Side-chain requirements of a minibinder against a Cotesia NTR domain protein

A phenylalanine on the target's N-terminal helix sits where the helices of the starting binder converge. The target is an NTR domain-containing protein from Cotesia, and the binder is an 81-residue, three-helix miniprotein. All structures here are modelled, and every effect on binding is a prediction drawn from them, with nothing measured.

Target sequence: MIRFVFLLTLSLATIYEANACSCAAFPLQQLFCESDFVIKMKIEDILKNEQSPYLMYKVNVLETYKASDAAKTALKNELVATNPESGICGLMYQRDDVVVVGGTVTNGLSHISLCELHIENAKKIAAKETNLRENYIKSCVSVV

Starting binder: SIKKIFKKNTIKFFKTFFEIIYLKKNIKKKEDYDDPDAYYKYMYKVQKKIQKLRKINKKLFKILVKMTELFSDDELLEILQ

Folding the sequences together gives this model.
Amino acid sequence: MIRFVFLLTLSLATIYEANACSCAAFPLQQLFCESDFVIKMKIEDILKNEQSPYLMYKVNVLETYKASDAAKTALKNELVATNPESGICGLMYQRDDVVVVGGTVTNGLSHISLCELHIENAKKIAAKETNLRENYIKSCVSVV
Amino acid sequence: SIKKIFKKNTIKFFKTFFEIIYLKKNIKKKEDYDDPDAYYKYMYKVQKKIQKLRKINKKLFKILVKMTELFSDDELLEILQ
Repeated sequence: MIRFVFLLTLSLATIYEANACSCAAFPLQQLFCESDFVIKMKIEDILKNEQSPYLMYKVNVLETYKASDAAKTALKNELVATNPESGICGLMYQRDDVVVVGGTVTNGLSHISLCELHIENAKKIAAKETNLRENYIKSCVSVV
Repeated sequence: SIKKIFKKNTIKFFKTFFEIIYLKKNIKKKEDYDDPDAYYKYMYKVQKKIQKLRKINKKLFKILVKMTELFSDDELLEILQ
């Protein structure tokens, strides 16, 4: 029926648009090497400020697998920024989530996204822990 | 007429939808900026524009759902051809 098809089309367009974050698929090895930091963290608080371009997480860093000097400095405030919604590739976490993320540091700001390293499932984190701790760093290629 | 308004609102919904898709697909890369603060200000403007367009489409969706109740299936087919 034309009414059903019309309403379904509107709904599908809305759903498609909301999920329109587009990232190239890269292996964890490459995402690890491209990151300024890779950490295991617990979300302590979610800080929303409508005047800020970022969603900010207050975090507890449980383990650091990789950190540049800039990332070590930036992470001292225990704040991690992301894009404010998943449709523009933000990472949406809840308080008490324990995740592994890799990100970049720009002007002292630690930033994460759906297009960078992220592992949320505890079993997947455990399965990758040797690689995160020891193996991924060994195969990183420096670009000068 | 109410049929003309329904058709006009339907067209606006899809034009707004495609504008959002265009904005998302044409987001400039971080590498295109010398100043990282300029990139993050740009991203903020893009995000705000997308949010405004989504607000428009949320209203249009509700209006269009309600307006379909005013027409028979034959009338809807006529309007949407």

The site runs along this helix, from target Ile2 to Ala18, and continues onto a surface around target Pro53, Ile88 and Thr106. Each design mutates the incumbent, the best binder so far, and is compared with it.

(1) Phe14Arg with Phe61Leu underperforms the starting binder in silico. Both phenylalanines lie against target Leu10, with Phe14 also reaching target Thr9, and the variant yields no reliable pose. Stripping aromatic cover from that leucine may be costly, although the two mutations cannot be separated.

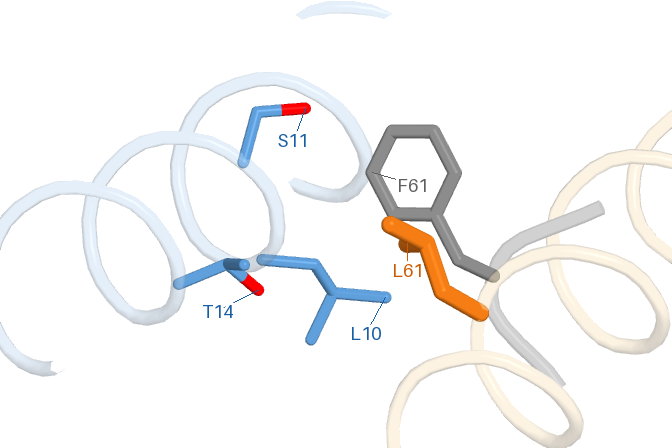
Phe61Leu near target Leu10, Ser11 and Thr14, with the old side chain gray, the new one orange and target residues blue. In every panel, a dashed line is a polar contact in that particular model; some don't hold up in repeat predictions, and the text doesn't count them.

(2) Phe14Ser with Ser72Lys also underperforms, and its placement is uncertain. Loop residue Ser72 only grazes target Arg3, though a lysine there could meet charge repulsion. Serine at 14 is probably too small and polar to cover target Thr9 and Leu10.

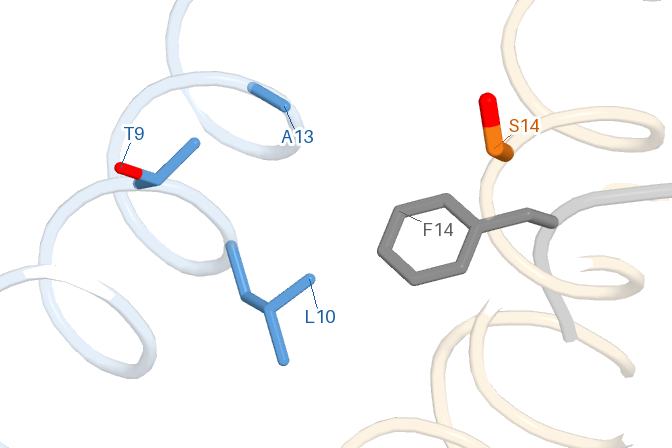
Phe14Ser beside target Thr9, Leu10 and Ala13.

(3) Gln47Ile with Leu64Ile, both in helix 2, outperforms by a wide margin in silico and becomes the incumbent. Gln47 touches target Pro84 and Ile88, whereas isoleucine adds Pro53, Tyr54 and Asn83, suggesting that this largely nonpolar patch suits a branched hydrocarbon. Ile64 keeps the leucine's contacts with target Phe6 and Leu10. The contacts point to position 47, but neither mutation is tested alone.

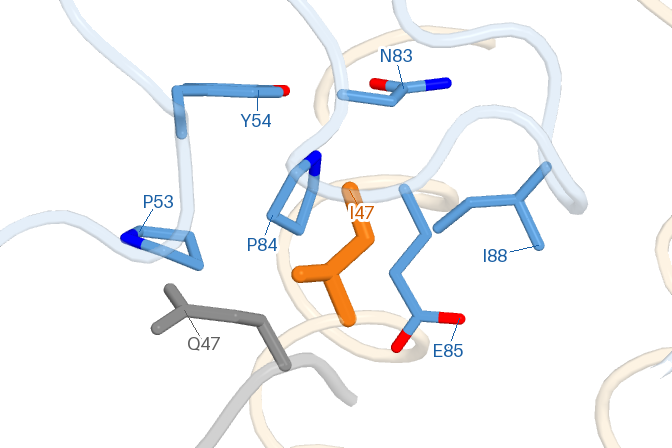
Gln47Ile among target Pro53, Tyr54, Asn83, Pro84 and Ile88.

(4) Phe13Tyr with Tyr40Asn underperforms severely. Tyr13 hydrogen-bonds to target Thr14 and the Leu10 backbone, but gives up the phenylalanine's packing against Ala13 and Thr14. Tyr40 rests on target Thr104, Thr106 and His111, with a backbone hydrogen bond to Tyr54, while the shorter asparagine scarcely reaches the target. The new bonds apparently cannot repay the lost packing.

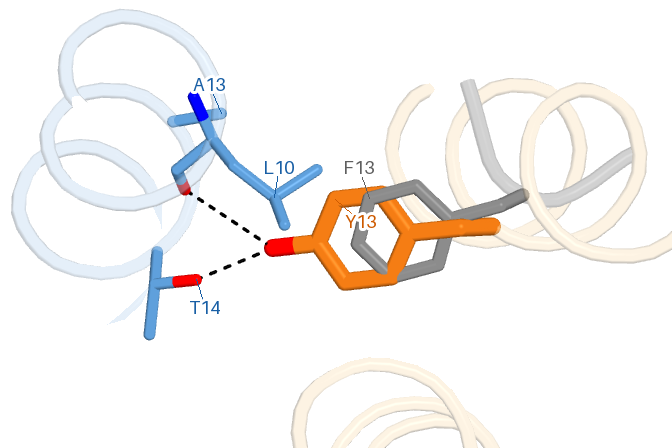
Phe13Tyr beside target Leu10, Ala13 and Thr14.

(5) Phe17His with Pro36Asp outperforms the incumbent and replaces it. In helix 1, histidine preserves the ring's contacts with target Ala13 and Tyr16 and adds a hydrogen bond to the Ala13 backbone. In helix 2, Asp36 settles against target Thr104, where proline only brushes Thr106. Either could account for the gain.

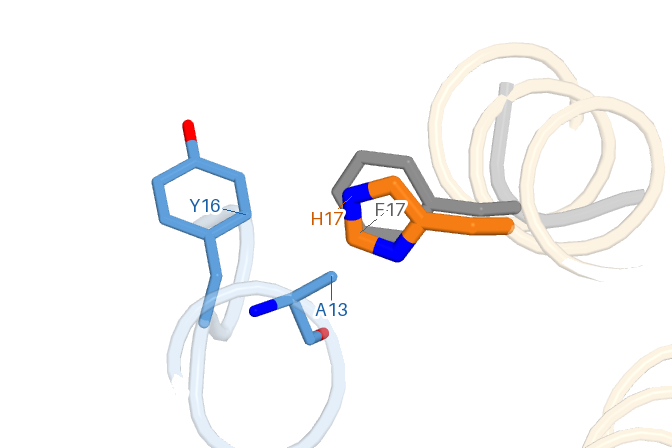
Phe17His beside target Ala13 and Tyr16.

(6) With Lys24Arg and Phe71Val, the design underperforms heavily. Arginine, at the end of helix 1, retains the salt bridge to target Glu85 and hydrogen-bonds to the backbone of Glu17 and Ala18, but loses the lysine's packing on Ala18 and Ile88. Val71 no longer makes the loop's backbone hydrogen bond to target Arg3. Both losses may contribute.

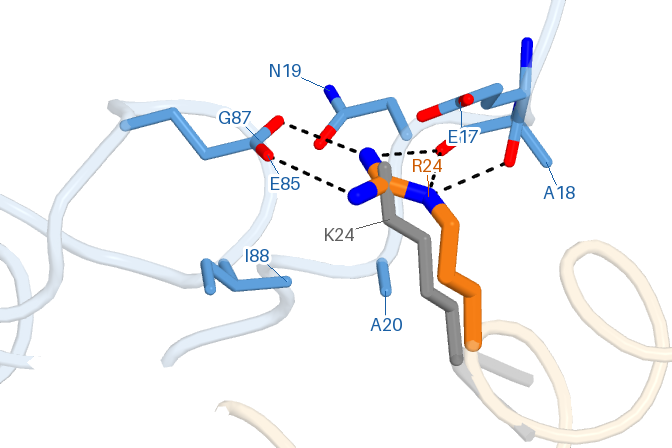
Lys24Arg among target Glu17, Ala18, Glu85 and Ile88.

(7) Phe14Tyr with Gln51Glu underperforms by a large margin. Tyrosine stays on target Leu10 and bonds to its backbone, but leaves Thr9. Binder Gln51 lies against target Pro53 and hydrogen-bonds to its backbone, whereas glutamate hardly touches it, plausibly because a carboxylate cannot donate that bond.

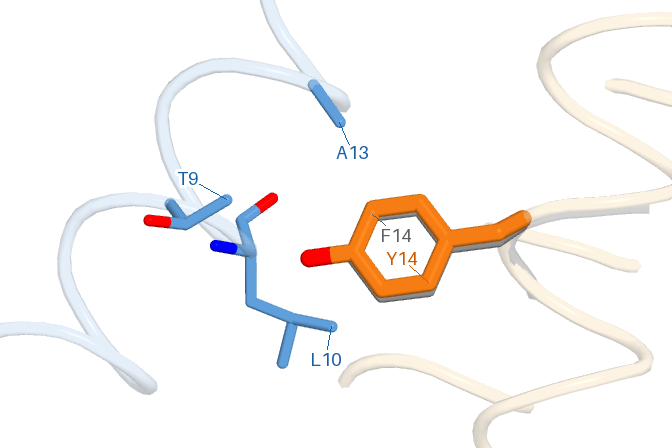
Phe14Tyr beside target Thr9, Leu10 and Ala13.

(8) Asp73Trp with Leu80Val, both in helix 3, greatly underperforms, and no dependable complex emerges. Tryptophan cannot reproduce the aspartate's salt bridge to target Arg3, and valine has less reach than leucine toward target Phe6. Together they probably loosen this end of the interface.

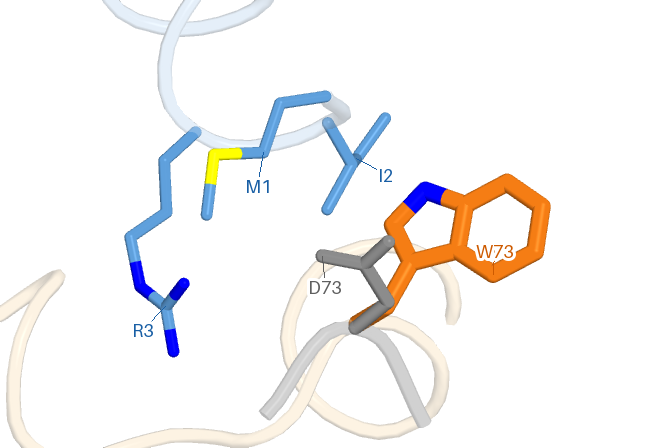
Asp73Trp near target Met1, Ile2 and Arg3.

(9) The pair Met43Gln and Leu76Phe underperforms sharply, again without a trustworthy pose. Met43 in helix 2 only skims target Tyr54 and Asn83, while Leu76 in helix 3 lies against target Arg3. A ring may crowd that spot, or the mutations may disturb the binder's own core; the contacts cannot decide.

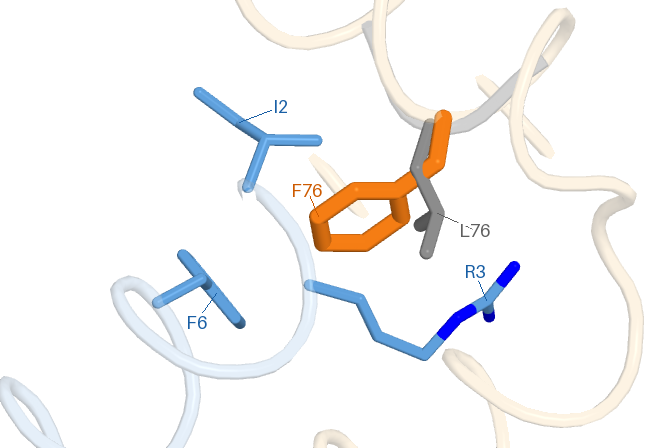
Leu76Phe near target Ile2, Arg3 and Phe6.

(10) Leu77Ala with Leu80Glu strongly underperforms in silico. The leucines cover target Ile2 and Phe6, respectively. Although the new pose is unresolved, shortening one and charging the other would be expected to spoil this hydrophobic contact.

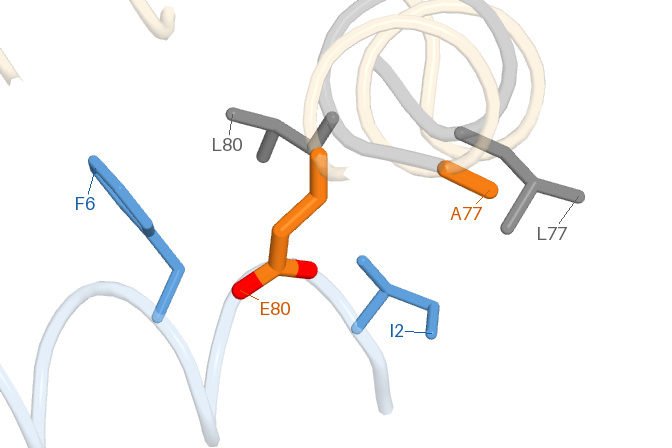
Leu80Glu and Leu77Ala near target Ile2 and Phe6.

(11) Lys24Arg returns alongside Ile27Leu, and the design underperforms markedly. This time arginine forfeits the lysine's hydrogen bond and salt bridge, merely grazing target Tyr16, Asn19 and Ile88. Loop residue 27 also loses its hold on target Ile88. Both arginine designs thus weaken packing on that isoleucine, a possible common cause.

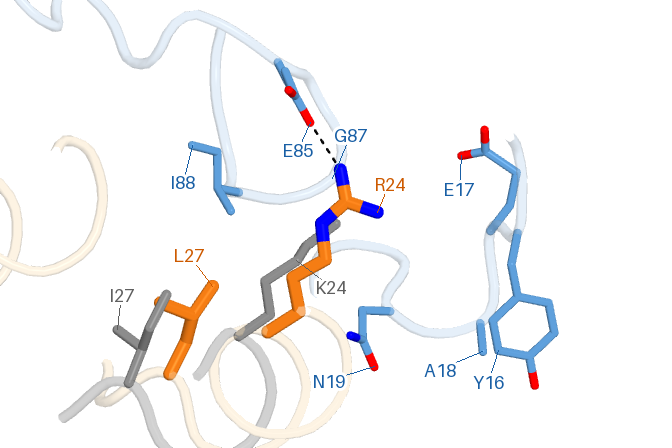
Lys24Arg and Ile27Leu near target Tyr16, Ala18, Asn19, Glu85 and Ile88.

(12) Combining Tyr40Asn with Gln51Leu gives a design that underperforms by far. Asparagine again surrenders the ring's packing on target Thr104, Thr106 and His111. Leu51 trades the hydrogen bond to the target Pro53 backbone for contact with Glu85. Both designs containing Asn40 fare poorly, which suggests a need for the larger side chain without isolating it.

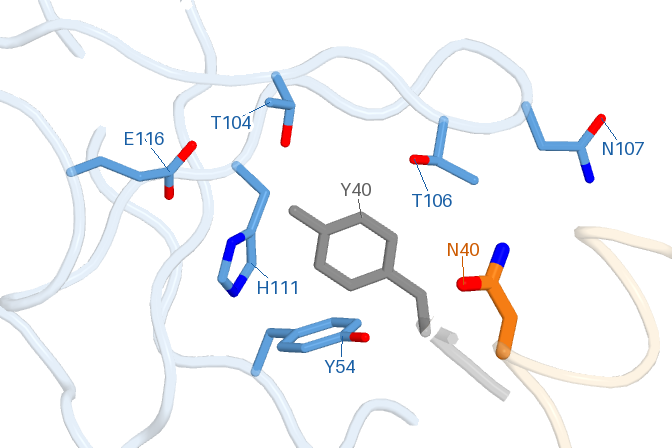
Tyr40Asn near target Tyr54, Thr104, Thr106, Asn107 and His111.

(13) Lys24Gln with Tyr44Phe outperforms in silico and is carried forward. Glutamine abandons the salt bridge to target Glu85, lies against Ala20, Gly87 and Ile88, and shifts its hydrogen bond from the Ala18 backbone to that of Glu17. Phe44 in helix 2 extends the tyrosine's contact with target Pro53 to target Gln51 and Ser52, and binder His17 now bonds to target Glu17 instead of Ala13. Broader packing may outweigh the lost charge pair.

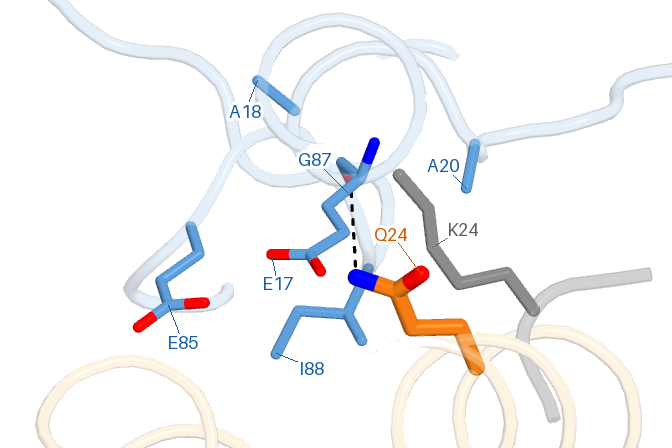
Lys24Gln among target Glu17, Ala18, Ala20, Glu85, Gly87 and Ile88.

(14) Gln24Glu with Phe61Glu underperforms drastically, leaving the binder's position in doubt. One carboxylate replaces an amide near the acidic target Glu17, and the other replaces a ring on target Leu10. Charge repulsion and the cost of burying a charge are both plausible explanations.

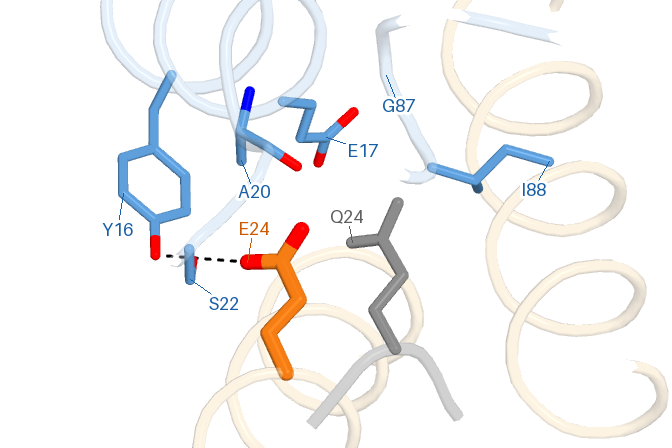
Gln24Glu near target Glu17, Ala20, Gly87 and Ile88.

(15) Lys30Arg with Leu76Ala underperforms the incumbent. Arginine in the loop barely maintains the lysine's contact with target Thr106, and alanine falls short of target Arg3. Binder Thr68 gains contact with Arg3 and Asp73 bonds to the target Met1 backbone, but these adjustments seem insufficient.

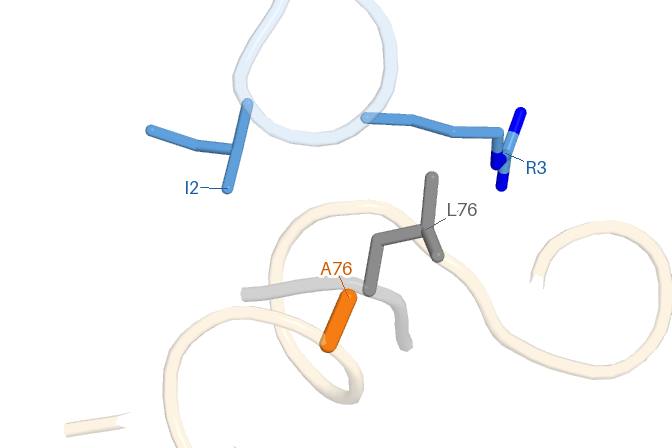
Leu76Ala near target Ile2 and Arg3.

(16) Gln24Met alone outperforms the incumbent and succeeds it. Methionine keeps the contacts with target Ala20, Gly87 and Ile88 while dropping the hydrogen bond to the Glu17 backbone, and binder Arg54 gains packing against target Glu85. That bond is therefore dispensable in the model, and this niche appears to prefer a flexible, nonpolar chain.

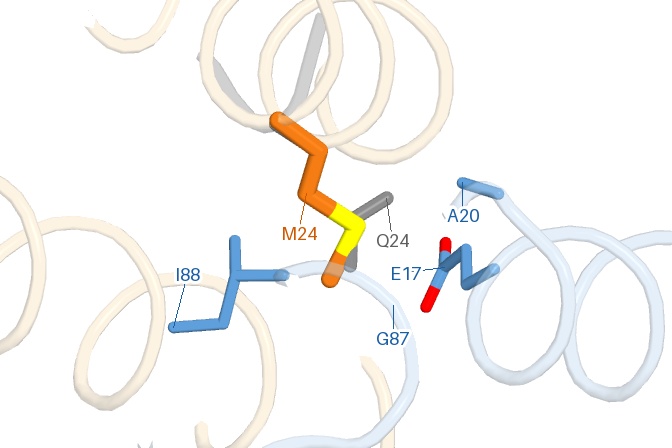
Gln24Met among target Glu17, Ala20, Gly87 and Ile88.

(17) On its own, Leu76Glu underperforms severely and gives no credible pose. Glutamate might seem a natural partner for target Arg3, but the leucine's contact is one of packing, and binder Asp73 already supplies a counter-charge. The position probably needs hydrocarbon, whether for the interface or for the binder's fold.

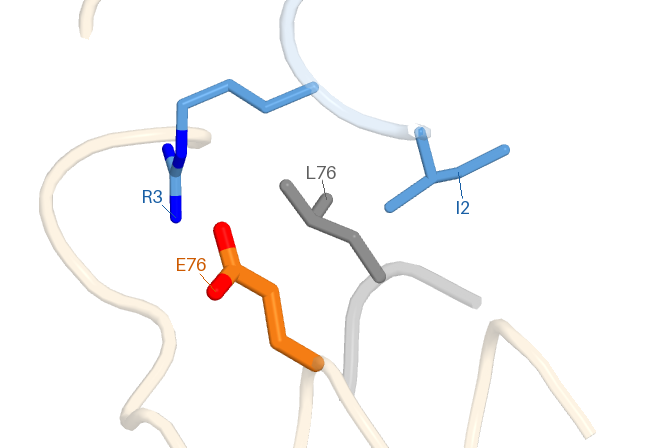
Leu76Glu, laid onto the earlier design's pose, near target Ile2 and Arg3.

(18) Leu76Val with Leu77Ile roughly matches the incumbent in silico, and the incumbent stays. Valine still meets target Arg3, and isoleucine still meets target Ile2. Binder Asp73 gains hydrogen bonds to the target's N-terminal backbone as Thr68 loses its bond to Arg3. Medium-sized aliphatic residues appear largely interchangeable here.

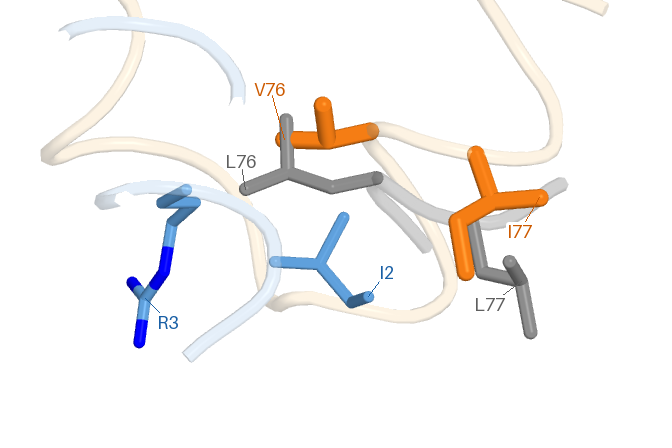
Leu76Val and Leu77Ile beside target Ile2 and Arg3.

The best binder overall is design 16, which carries Phe17His, Lys24Met, Pro36Asp, Tyr44Phe, Gln47Ile and Leu64Ile. It far outperforms the starting binder in silico, and its interface is predicted with confidence.

Final binder: SIKKIFKKNTIKFFKTHFEIIYLMKNIKKKEDYDDDDAYYKYMFKVIKKIQKLRKINKKLFKIIVKMTELFSDDELLEILQ

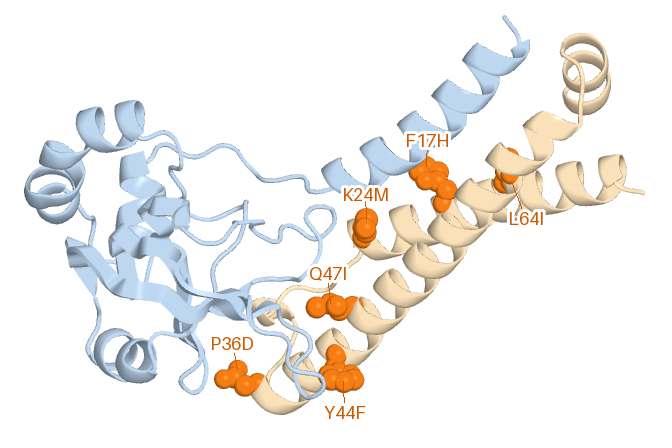
The final complex, with the target pale blue, the binder pale orange and side chains that differ from the start as orange spheres.

Along the target's N-terminal helix, the predictions favor continuous hydrophobic cover: phenylalanines at binder positions 13, 14 and 61 around target Leu10, and Ile64 and Leu80 against target Phe6. Medium-sized aliphatic side chains suit binder positions 76 and 77 beside target Arg3 and Ile2. The favored polar contacts pair binder Asp73 with target Arg3, binder His17 with target Glu17, and binder Arg54 with target Glu17 and Glu85.

On the adjoining surface, the predictions favor nonpolar packing around target Pro53 and Ile88, supplied by binder Met24, Ile27, Phe44 and Ile47, with tyrosine retained at 40 and glutamine at 51. They disfavor designs that put charge at 14, 61, 76 or 80, arginine or glutamate at 24, tyrosine at 13 or 14, or a small residue at 40. Only the preferences for methionine over glutamine at 24 and leucine over glutamate at 76 rest on single mutations; the others are inferred from paired changes and modelled contacts.